Target: cAMP-binding domain of CRP or a regulatory subunit of cAMP-dependent protein kinases, from Ekhidna: MQSHIFESYFGKYIDISPEALEFLNASFQEMNYSGREMIVESGGYAKYFYFVLSGVQALYIINEKGEKVILGFSFKGSPSGAFDSFITSKPSHFFLEALSPSKLIGINKQKFDELFERFPEFYKWRALFMEDILLGRISREVEITTMTAKKRFDAFVKRCPPELLEIPQKYLASYLNMKPETFSRLRALRD
Starting binder, a 64-residue minibinder: NKRRRFFFYFFFSYLEKLARRFKNGEDINEQFLHDTFYTALTYAFFFGTKEDVEKILDLYDETF

Computed backbone of the complex, before any changes:
């Protein structure tokens, strides 16, 4: 069962040997979260790097005004985690919350590092996958700095996975750098 | 890889300047600044070192 999953996440970039597949199957474990369940709290520790099988998670901070500042969403086909804590083994600066019922697979830091030591071809995945993520983040920054709220909304709806449209609109508004009232108005006009 | 180290160096320098402007009271969008920090952290996670991640987090703590 998990071999299909690992082909989905790694197979675009590398061929997974039988030995590597066996290591992945032994090292990743399934983790399930209810909707609105905190996976990592700010000040807590993130012991796992995750891939998302289902559901939507949000990574955010709470600013001095007590507002959630959404940094990103994760969903089927993407990684998830509080990478500051995962890499440093120190308390996280971020919250990671399951916004809907979520099924993840996670690998701990020791096994994650061992993956690259034993199967260096996974560095190719690491490099190429990061290029894809960086392009997405640059596009977001360009949209926020150069587009009107209407253009940002239209671009988001065109490209977003359907499951993202089902999460609470206040999170989407925060992610698009607009007030909830603005998001609600734009959504009503499109309907 | 030297090319990836070069890009990290420029990105961190940009982030330092942006954070300084924010702390000096310039009108820097807070969401944009947090996004830029998280982009740098993501880059350091995949291409950088633990020390690179720690440098970014130190700057984050000094900024917020």
């Amino acid at each position: 069962m998990q071999s299909h999953i690992f082909e989905s996440y790694f197979g675009k970039y590398i061929d997974i040997s039988p030995e590597a597949l066996e290591f992945l199957n032994a090292s990743f474990q399934e983790m399930n979260y209810s909707g609105r369940e905190m996976i990592v709290e700010s000040g807590g520790y993130a012991k796992y790097f995750y891939f998302v099988l289902s559901g939507v998670q949000a990574l955010y901070i709470i600013n001095e005004k007590g507002e959630k500042v959404i940094l990103g969403f994760s969903f089927k086909g993407s990684p998830s985690g509080a990478f500051d804590s995962f890499i440093t083994s120190k308390p996280s600066h971020f919250f990671l919350e399951a916004l809907s019922p979520s099924k993840l697979i996670g690998i701990n830091k020791q096994k994650f590092d061992e993956l690259f030591e034993r199967f260096p071809e996974f560095y190719k995945w690491r490099a190429l996958f990061m290029e894809d993520i960086l392009l997405g983040r640059i596009s977001r920054e360009v949209e926020i700095t150069t587009m009107t709220a209407k253009k940002r909304f239209d671009a988001f709806v065109k490209r977003c996975p359907p499951e993202l449209l089902e999460i609470p609109q206040k999170y989407l508004a925060s992610y698009l750098n607009m007030k909830p009232e603005t998001f609600s108005r734009l959504r009503a006009l499109r309907d | 890889n030297k090319r990836r180290r070069f890009f990290f160096y420029f990105f961190f320098s940009y982030l330092e300047k942006l954070a300084r402007r924010f702390k000096n009271g310039e009108d820097i969008n807070e969401q944009f600044l947090h996004d830029t920090f998280y982009t740098a952290l993501t880059y350091a996670f995949f291409f950088g070192t633990k020390e690179d991640v720690e440098k970014i987090l130190d700057l984050y703590d000094e900024t917020f």

Every structure and every verdict on binding below comes from computed prediction; none of it has been measured.

Could T39->F boost the avidity of the binder for the target? T39 sits in the middle of the binder's second helix, where it hydrogen-bonds to the target's R137 and E141 and rests against R137.

Prediction: No, it likely reduces binding, by a plain margin, so T39 stays in the template. The model cannot place F39 with confidence. A likely reason is that phenylalanine has no hydroxyl, so it cannot replace threonine's hydrogen bonds to these charged target residues.

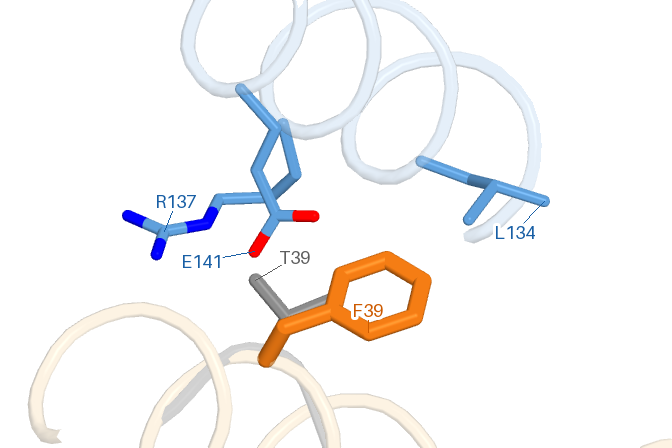
T39->F close up, with the old side chain in gray, the new one in orange and the target's L134, R137 and E141 in blue. The close-ups each come from a single predicted structure, whose polar contacts are dashed; the text goes by what most predictions agree on, which may be fewer bonds.

Is H34->S + T39->H harmful or helpful to the complex with the target? H34, earlier on the same helix, lies against the target's I61 and V69. T39 makes the hydrogen bonds to R137 and E141 just described.

Prediction: Harmful, and by a large margin; neither edit is kept. Neither new side chain gets a reliable position. Serine is small and polar, so it probably offers I61 and V69 little to rest on, but the edits come together and the step cannot say which one does the damage.

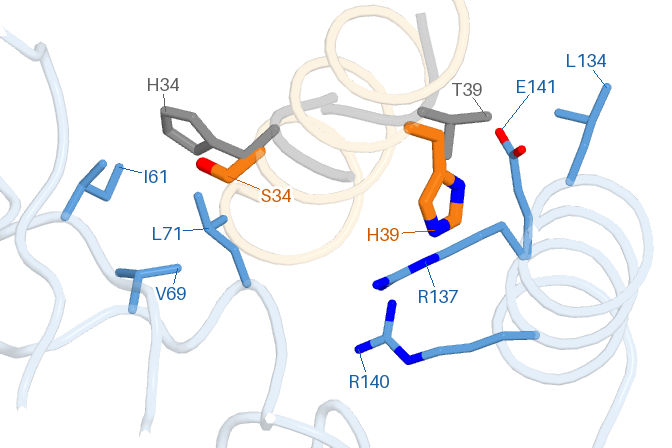
H34->S and T39->H, shown with target residues I61, V69, L71, L134, R137, R140 and E141.

Is the H34->R variant worse at binding than the template? This edit tests position 34 alone, again starting from a histidine in contact with the target's I61 and V69.

Prediction: Yes, worse, and the histidine stays. R34 still reaches I61 but loses V69, and the binder's D35 now lies near the target's E141, which carries the same negative charge. The likely problem is a charged side chain placed on a nonpolar patch.

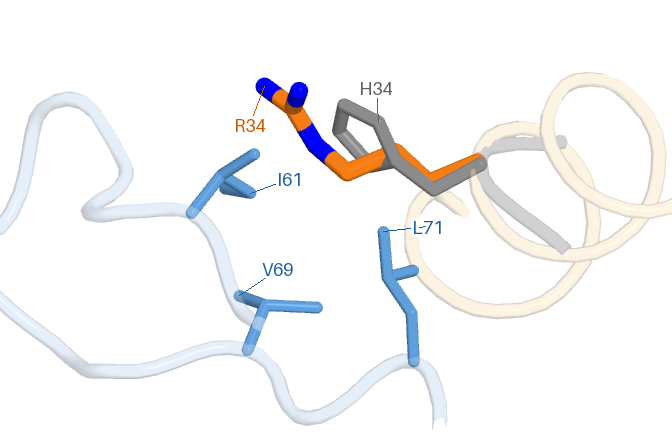
H34->R beside target residues I61, V69 and L71.

Is T39->Y + F45->R an upgrade? T39 contributes its hydrogen bonds to R137 and E141. F45, further along the helix, is buried among the target's F49, F83, F86, I87 and F112, while its backbone hydrogen-bonds to R126.

Prediction: No, a large downgrade, and the template is unchanged. Neither replacement is confidently placed. Arginine brings a positive charge to a pocket lined with aromatic and aliphatic side chains, which is a plausible cause, though the share owed to T39->Y stays unknown.

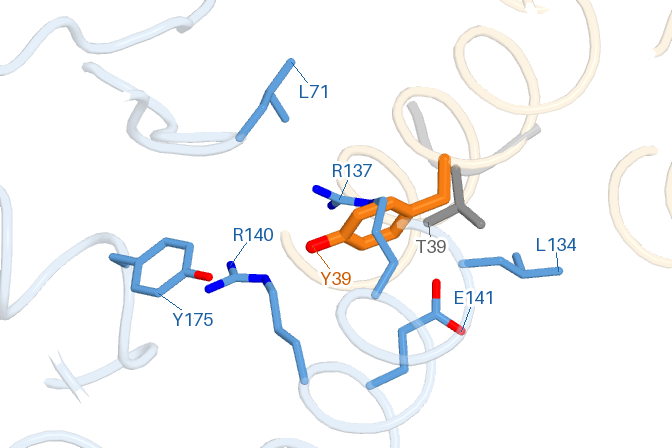
T39->Y, with the variant laid onto the earlier design's pose, near target residues L71, L134, R137, R140, E141 and Y175.

Is binding gained or reduced with F45->E? Here the pocket residue changes by itself, and F45 again starts out surrounded by F49, F83, F86, I87 and F112 of the target.

Prediction: Reduced, by a large margin, so F45 remains. The model finds no dependable position for E45. The inference is simple: a negative charge is poorly suited to a greasy pocket that phenylalanine fills well.

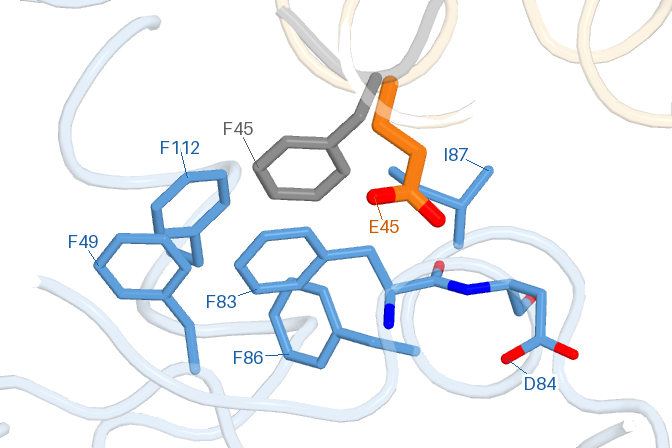
F45->E, with the variant laid onto the earlier design's pose, among target residues F49, F83, D84, F86, I87 and F112.

Would one anticipate the F46->L + K50->H variant to bind the target less well than the template? F46, next to F45, touches the target's R126, F129, M130 and I133, and its backbone hydrogen-bonds to R126. K50, at the start of the third helix, lies along I87 and T88.

Prediction: Yes, weaker binding is anticipated, and both original residues stay. L46 keeps only M130, and H50 keeps only T88. Around them F45 picks up M130, while T42, Y43 and F47 let go of it. Leucine is smaller than phenylalanine and lacks its ring, which may explain the thinner contact, but the two edits are not separated.

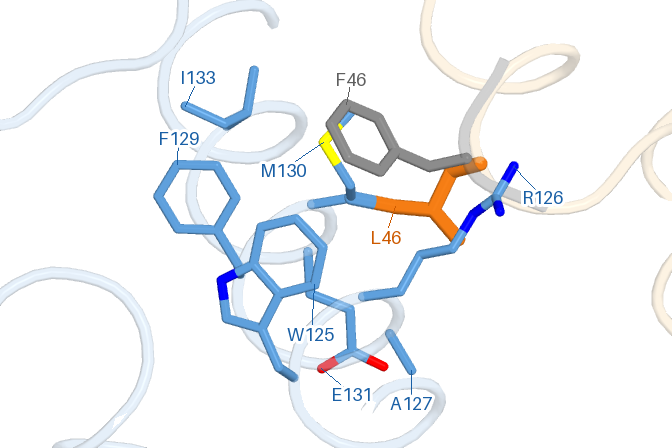
F46->L next to target residues W125, R126, A127, F129, M130, E131 and I133.

Could T39->A boost the avidity of the binder for the target? The template still has T39, hydrogen-bonded to R137 and E141.

Prediction: No, it likely reduces binding, and T39 is retained. A39 makes only a faint contact with R137, and the hydrogen bonds are gone. As with phenylalanine, the likely cost is the missing hydroxyl.

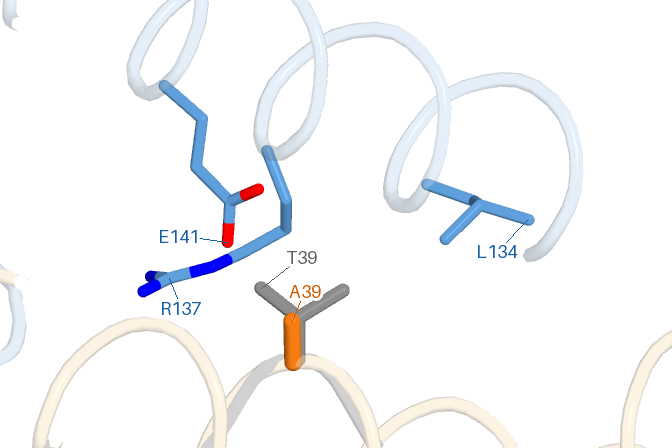
T39->A beside target residues L134, R137 and E141.

Is T42->Y harmful or helpful to the complex with the target? T42 is in the second helix, one turn before F46, and its contact is with the target's M130.

Prediction: Harmful, so the threonine stays. Yet Y42 touches more of the target, reaching F83, M130, I133 and R137, while the neighboring Y43 loses M130. The contacts alone do not account for the result; tyrosine's bulk may be hard to fit here.

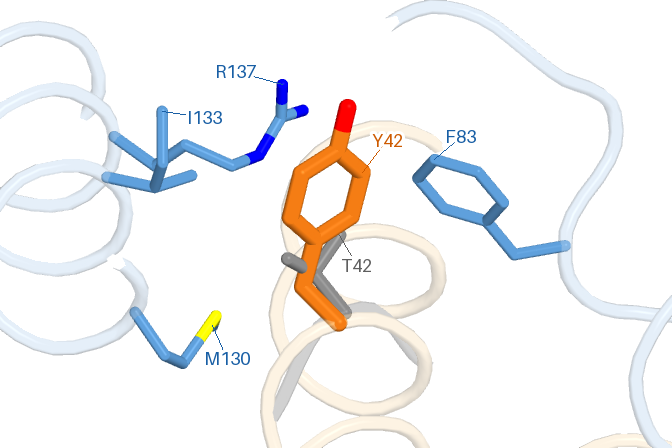
T42->Y with target residues F83, M130, I133 and R137.

Is the T42->E variant worse at binding than the template? The starting point is the same threonine, resting on M130.

Prediction: Yes, worse, and T42 is kept. E42 forms a salt bridge with the target's R137 but gives up M130. One reading is that the new ion pair does not repay the charge introduced beside nonpolar M130, especially as the binder's D35 already pairs with R137.

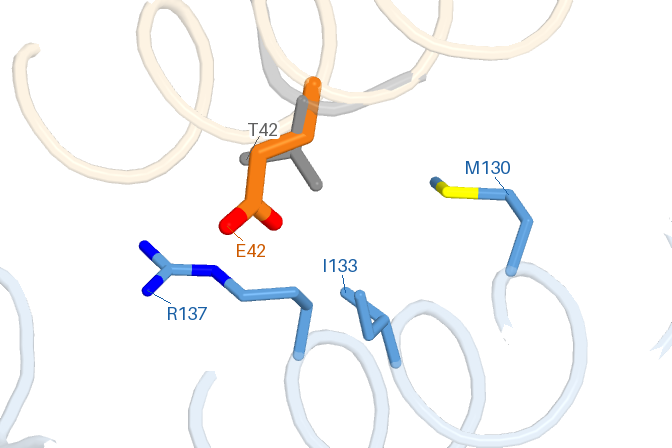
T42->E near target residues M130, I133 and R137.

Is F45->T + F46->S an upgrade? Both phenylalanines change at once: F45 in its pocket of F49, F83, F86, I87 and F112, and F46 against R126, F129, M130 and I133.

Prediction: No, a downgrade, and both phenylalanines stay. Neither small side chain is placed with confidence. Losing two aromatic rings from a largely nonpolar surface is the probable cause, though the step cannot divide the loss between them.

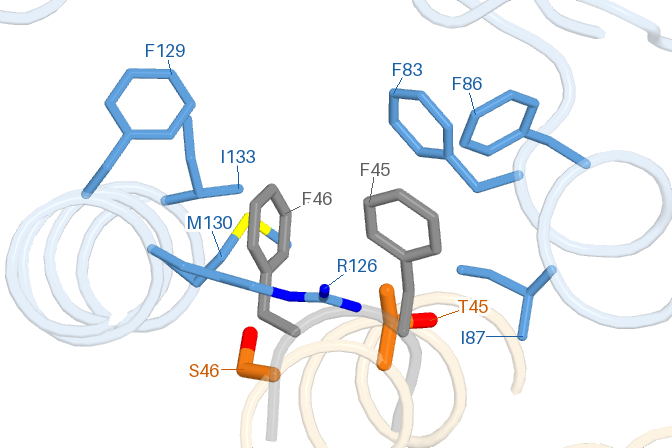
F45->T and F46->S with target residues F83, F86, I87, R126, F129, M130 and I133.

Is binding gained or reduced with H34->F? The template's H34 lies against I61 and V69 of the target.

Prediction: Gained, by a plain margin, so F34 joins the template. F34 meets the same I61 and V69, and the binder's E30 now hydrogen-bonds to the target's N63. Phenylalanine is less polar than histidine, which probably suits this nonpolar patch better.

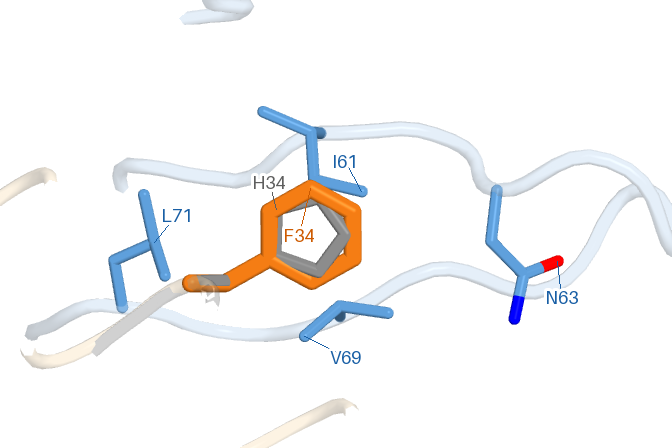
H34->F over target residues I61, N63, V69 and L71.

Would one anticipate the D35->E variant to bind the target less well than the template? D35, beside F34, forms salt bridges with the target's R137 and R140 and rests on R140.

Prediction: Yes, much weaker binding is anticipated, and D35 stays. The surprise is that E35 shows the same salt bridges and the same contact with R140. The listed contacts therefore do not explain the drop; glutamate's extra length may fit less well, but that is only a guess.

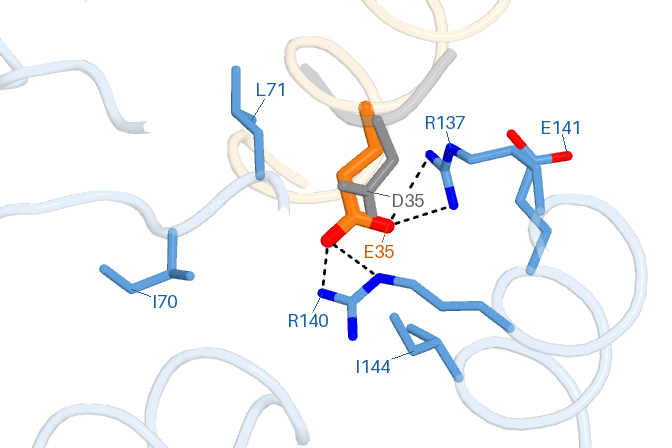
D35->E facing target residues I70, L71, R137, R140, E141 and I144.

Could T42->L boost the avidity of the binder for the target? T42 still touches only M130.

Prediction: Yes, it likely boosts binding, by a plain margin, and L42 enters the template alongside F34. L42 reaches F83, M130 and R137, and the backbone of D35 gains a hydrogen bond to R137. Leucine is nonpolar, like F83 and M130, and avoids both glutamate's charge and tyrosine's bulk.

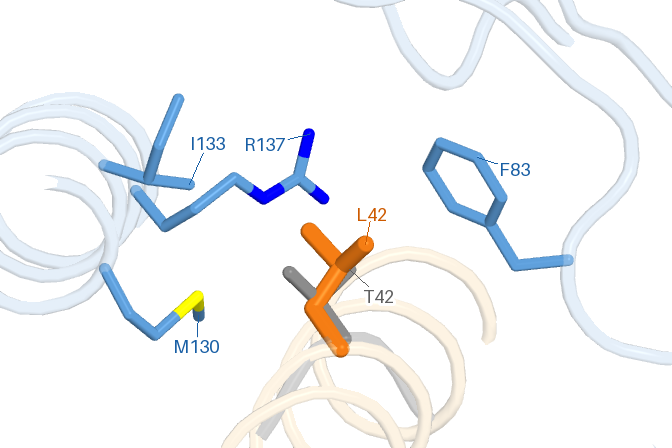
T42->L with target residues F83, M130, I133 and R137.

Is Q31->E harmful or helpful to the complex with the target? Q31, near the start of the second helix, uses its side chain to hydrogen-bond to the backbone of the target's I70, and it also touches N177.

Prediction: Harmful, by a large margin, so Q31 is retained. E31 leans on V69 instead, and the hydrogen bond to I70 disappears. E30 also loses N63, and D35 ends up near like-charged E141. The likely cause is the swap of a neutral amide for a negative charge.

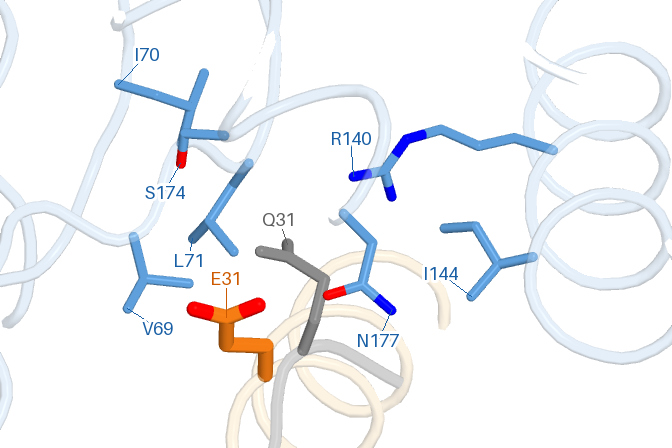
Q31->E among target residues V69, I70, L71, R140, I144, S174 and N177.

Is the F34->R variant worse at binding than the template? F34 now covers I61 and V69, with E30 hydrogen-bonded to N63 nearby.

Prediction: Yes, far worse, and F34 stays. R34 keeps I61 but loses V69, and E30 loses N63. This matches the arginine tried earlier in place of histidine: a positive charge probably sits poorly on this nonpolar patch.

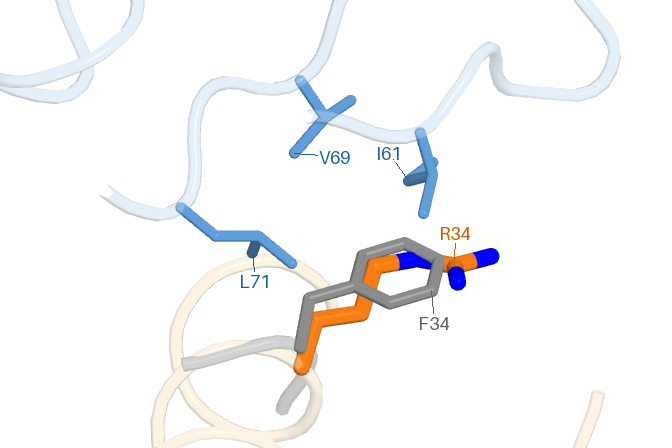
F34->R beside target residues I61, V69 and L71.

Is K50->A an upgrade? K50, at the start of the third helix, lies along the target's I87 and T88.

Prediction: No, more of a sidegrade; the template keeps K50. A50 makes only slight contact with I87 and T88, while the binder's E54 moves against T88. Lysine's reach over these residues seems to contribute little.

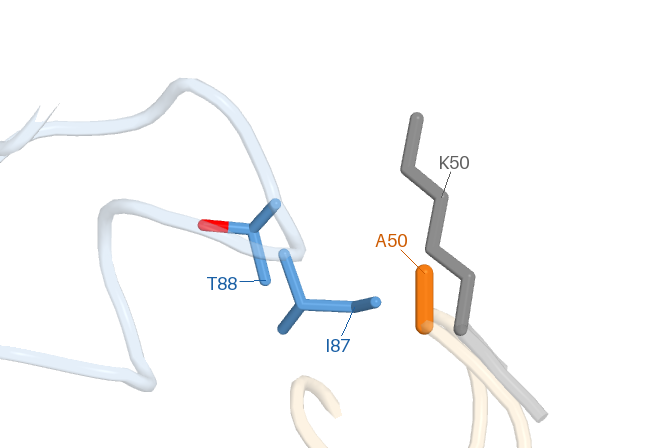
K50->A near target residues I87 and T88.

Is binding gained or reduced with E30->Q + F47->M? E30 hydrogen-bonds to N63, and F47, after F46 on the second helix, touches the target's A127 and M130.

Prediction: Gained, by a plain margin, and both edits join the template. Q30 hydrogen-bonds to E64 instead of N63, and M47 still meets A127 and M130. Y43 trades L134 for M130, L42 lets go of R137, and K50 lets go of I87. Removing a negative charge near E64 may help, but the edits arrive together, so neither earns the credit alone.

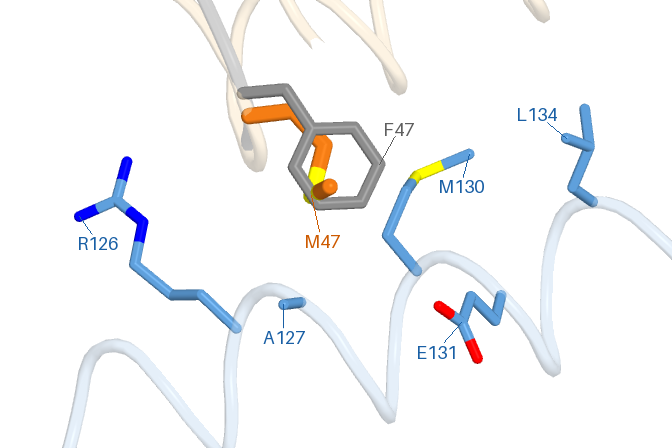
F47->M next to target residues R126, A127, M130, E131 and L134.

Would one anticipate the L41->I variant to bind the target less well than the template? L41, in the second helix, touches the target's D84 and F94.

Prediction: No, comparable binding is anticipated, and L41 stays. I41 keeps F94 but loses D84, while L42 regains R137 and E54 reaches T88. Leucine and isoleucine are similar in size and both nonpolar, which fits the level result.

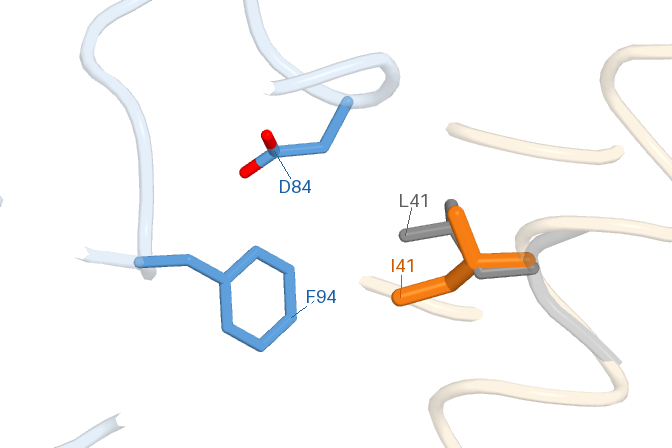
L41->I with target residues D84 and F94.

The best design overall is therefore the template carrying H34->F, T42->L, E30->Q and F47->M, predicted to bind far better than the starting binder: NKRRRFFFYFFFSYLEKLARRFKNGEDINQQFLFDTFYTALLYAFFMGTKEDVEKILDLYDETF

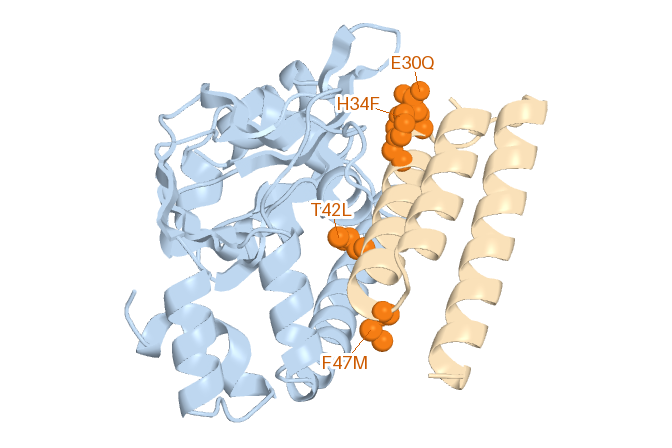
The whole final complex, with the target in pale blue, the binder in pale orange and the side chains that differ from the start as orange spheres.

What does this target want from a binder? The predictions favor a second helix that carries most of the interface. At position 45 they favor phenylalanine, buried among F49, F83, F86, I87 and F112; glutamate alone fails badly there. Phenylalanine at 46 also looks valuable, though its replacements were only tried alongside other edits. Position 34 wants a nonpolar aromatic over I61 and V69, and arginine does poorly there in both templates. Position 42 wants a medium-sized nonpolar side chain such as leucine against F83 and M130, rather than a charge or a bulky tyrosine.

Polar positions are just as particular. The predictions favor aspartate at 35, facing R137 and R140, and even glutamate is a poor stand-in. They favor threonine at 39 for its hydrogen bonding near R137, and a neutral glutamine at 31 to hold the backbone of I70. Glutamine at 30 and methionine at 47 are favored as a pair, with their separate effects unknown. Positions 41 and 50 tolerate the changes tried alone, isoleucine and alanine. Above all, the predictions advise against placing charge on the nonpolar patches, and against assuming that more contacts, or even the same contacts, mean equally good binding.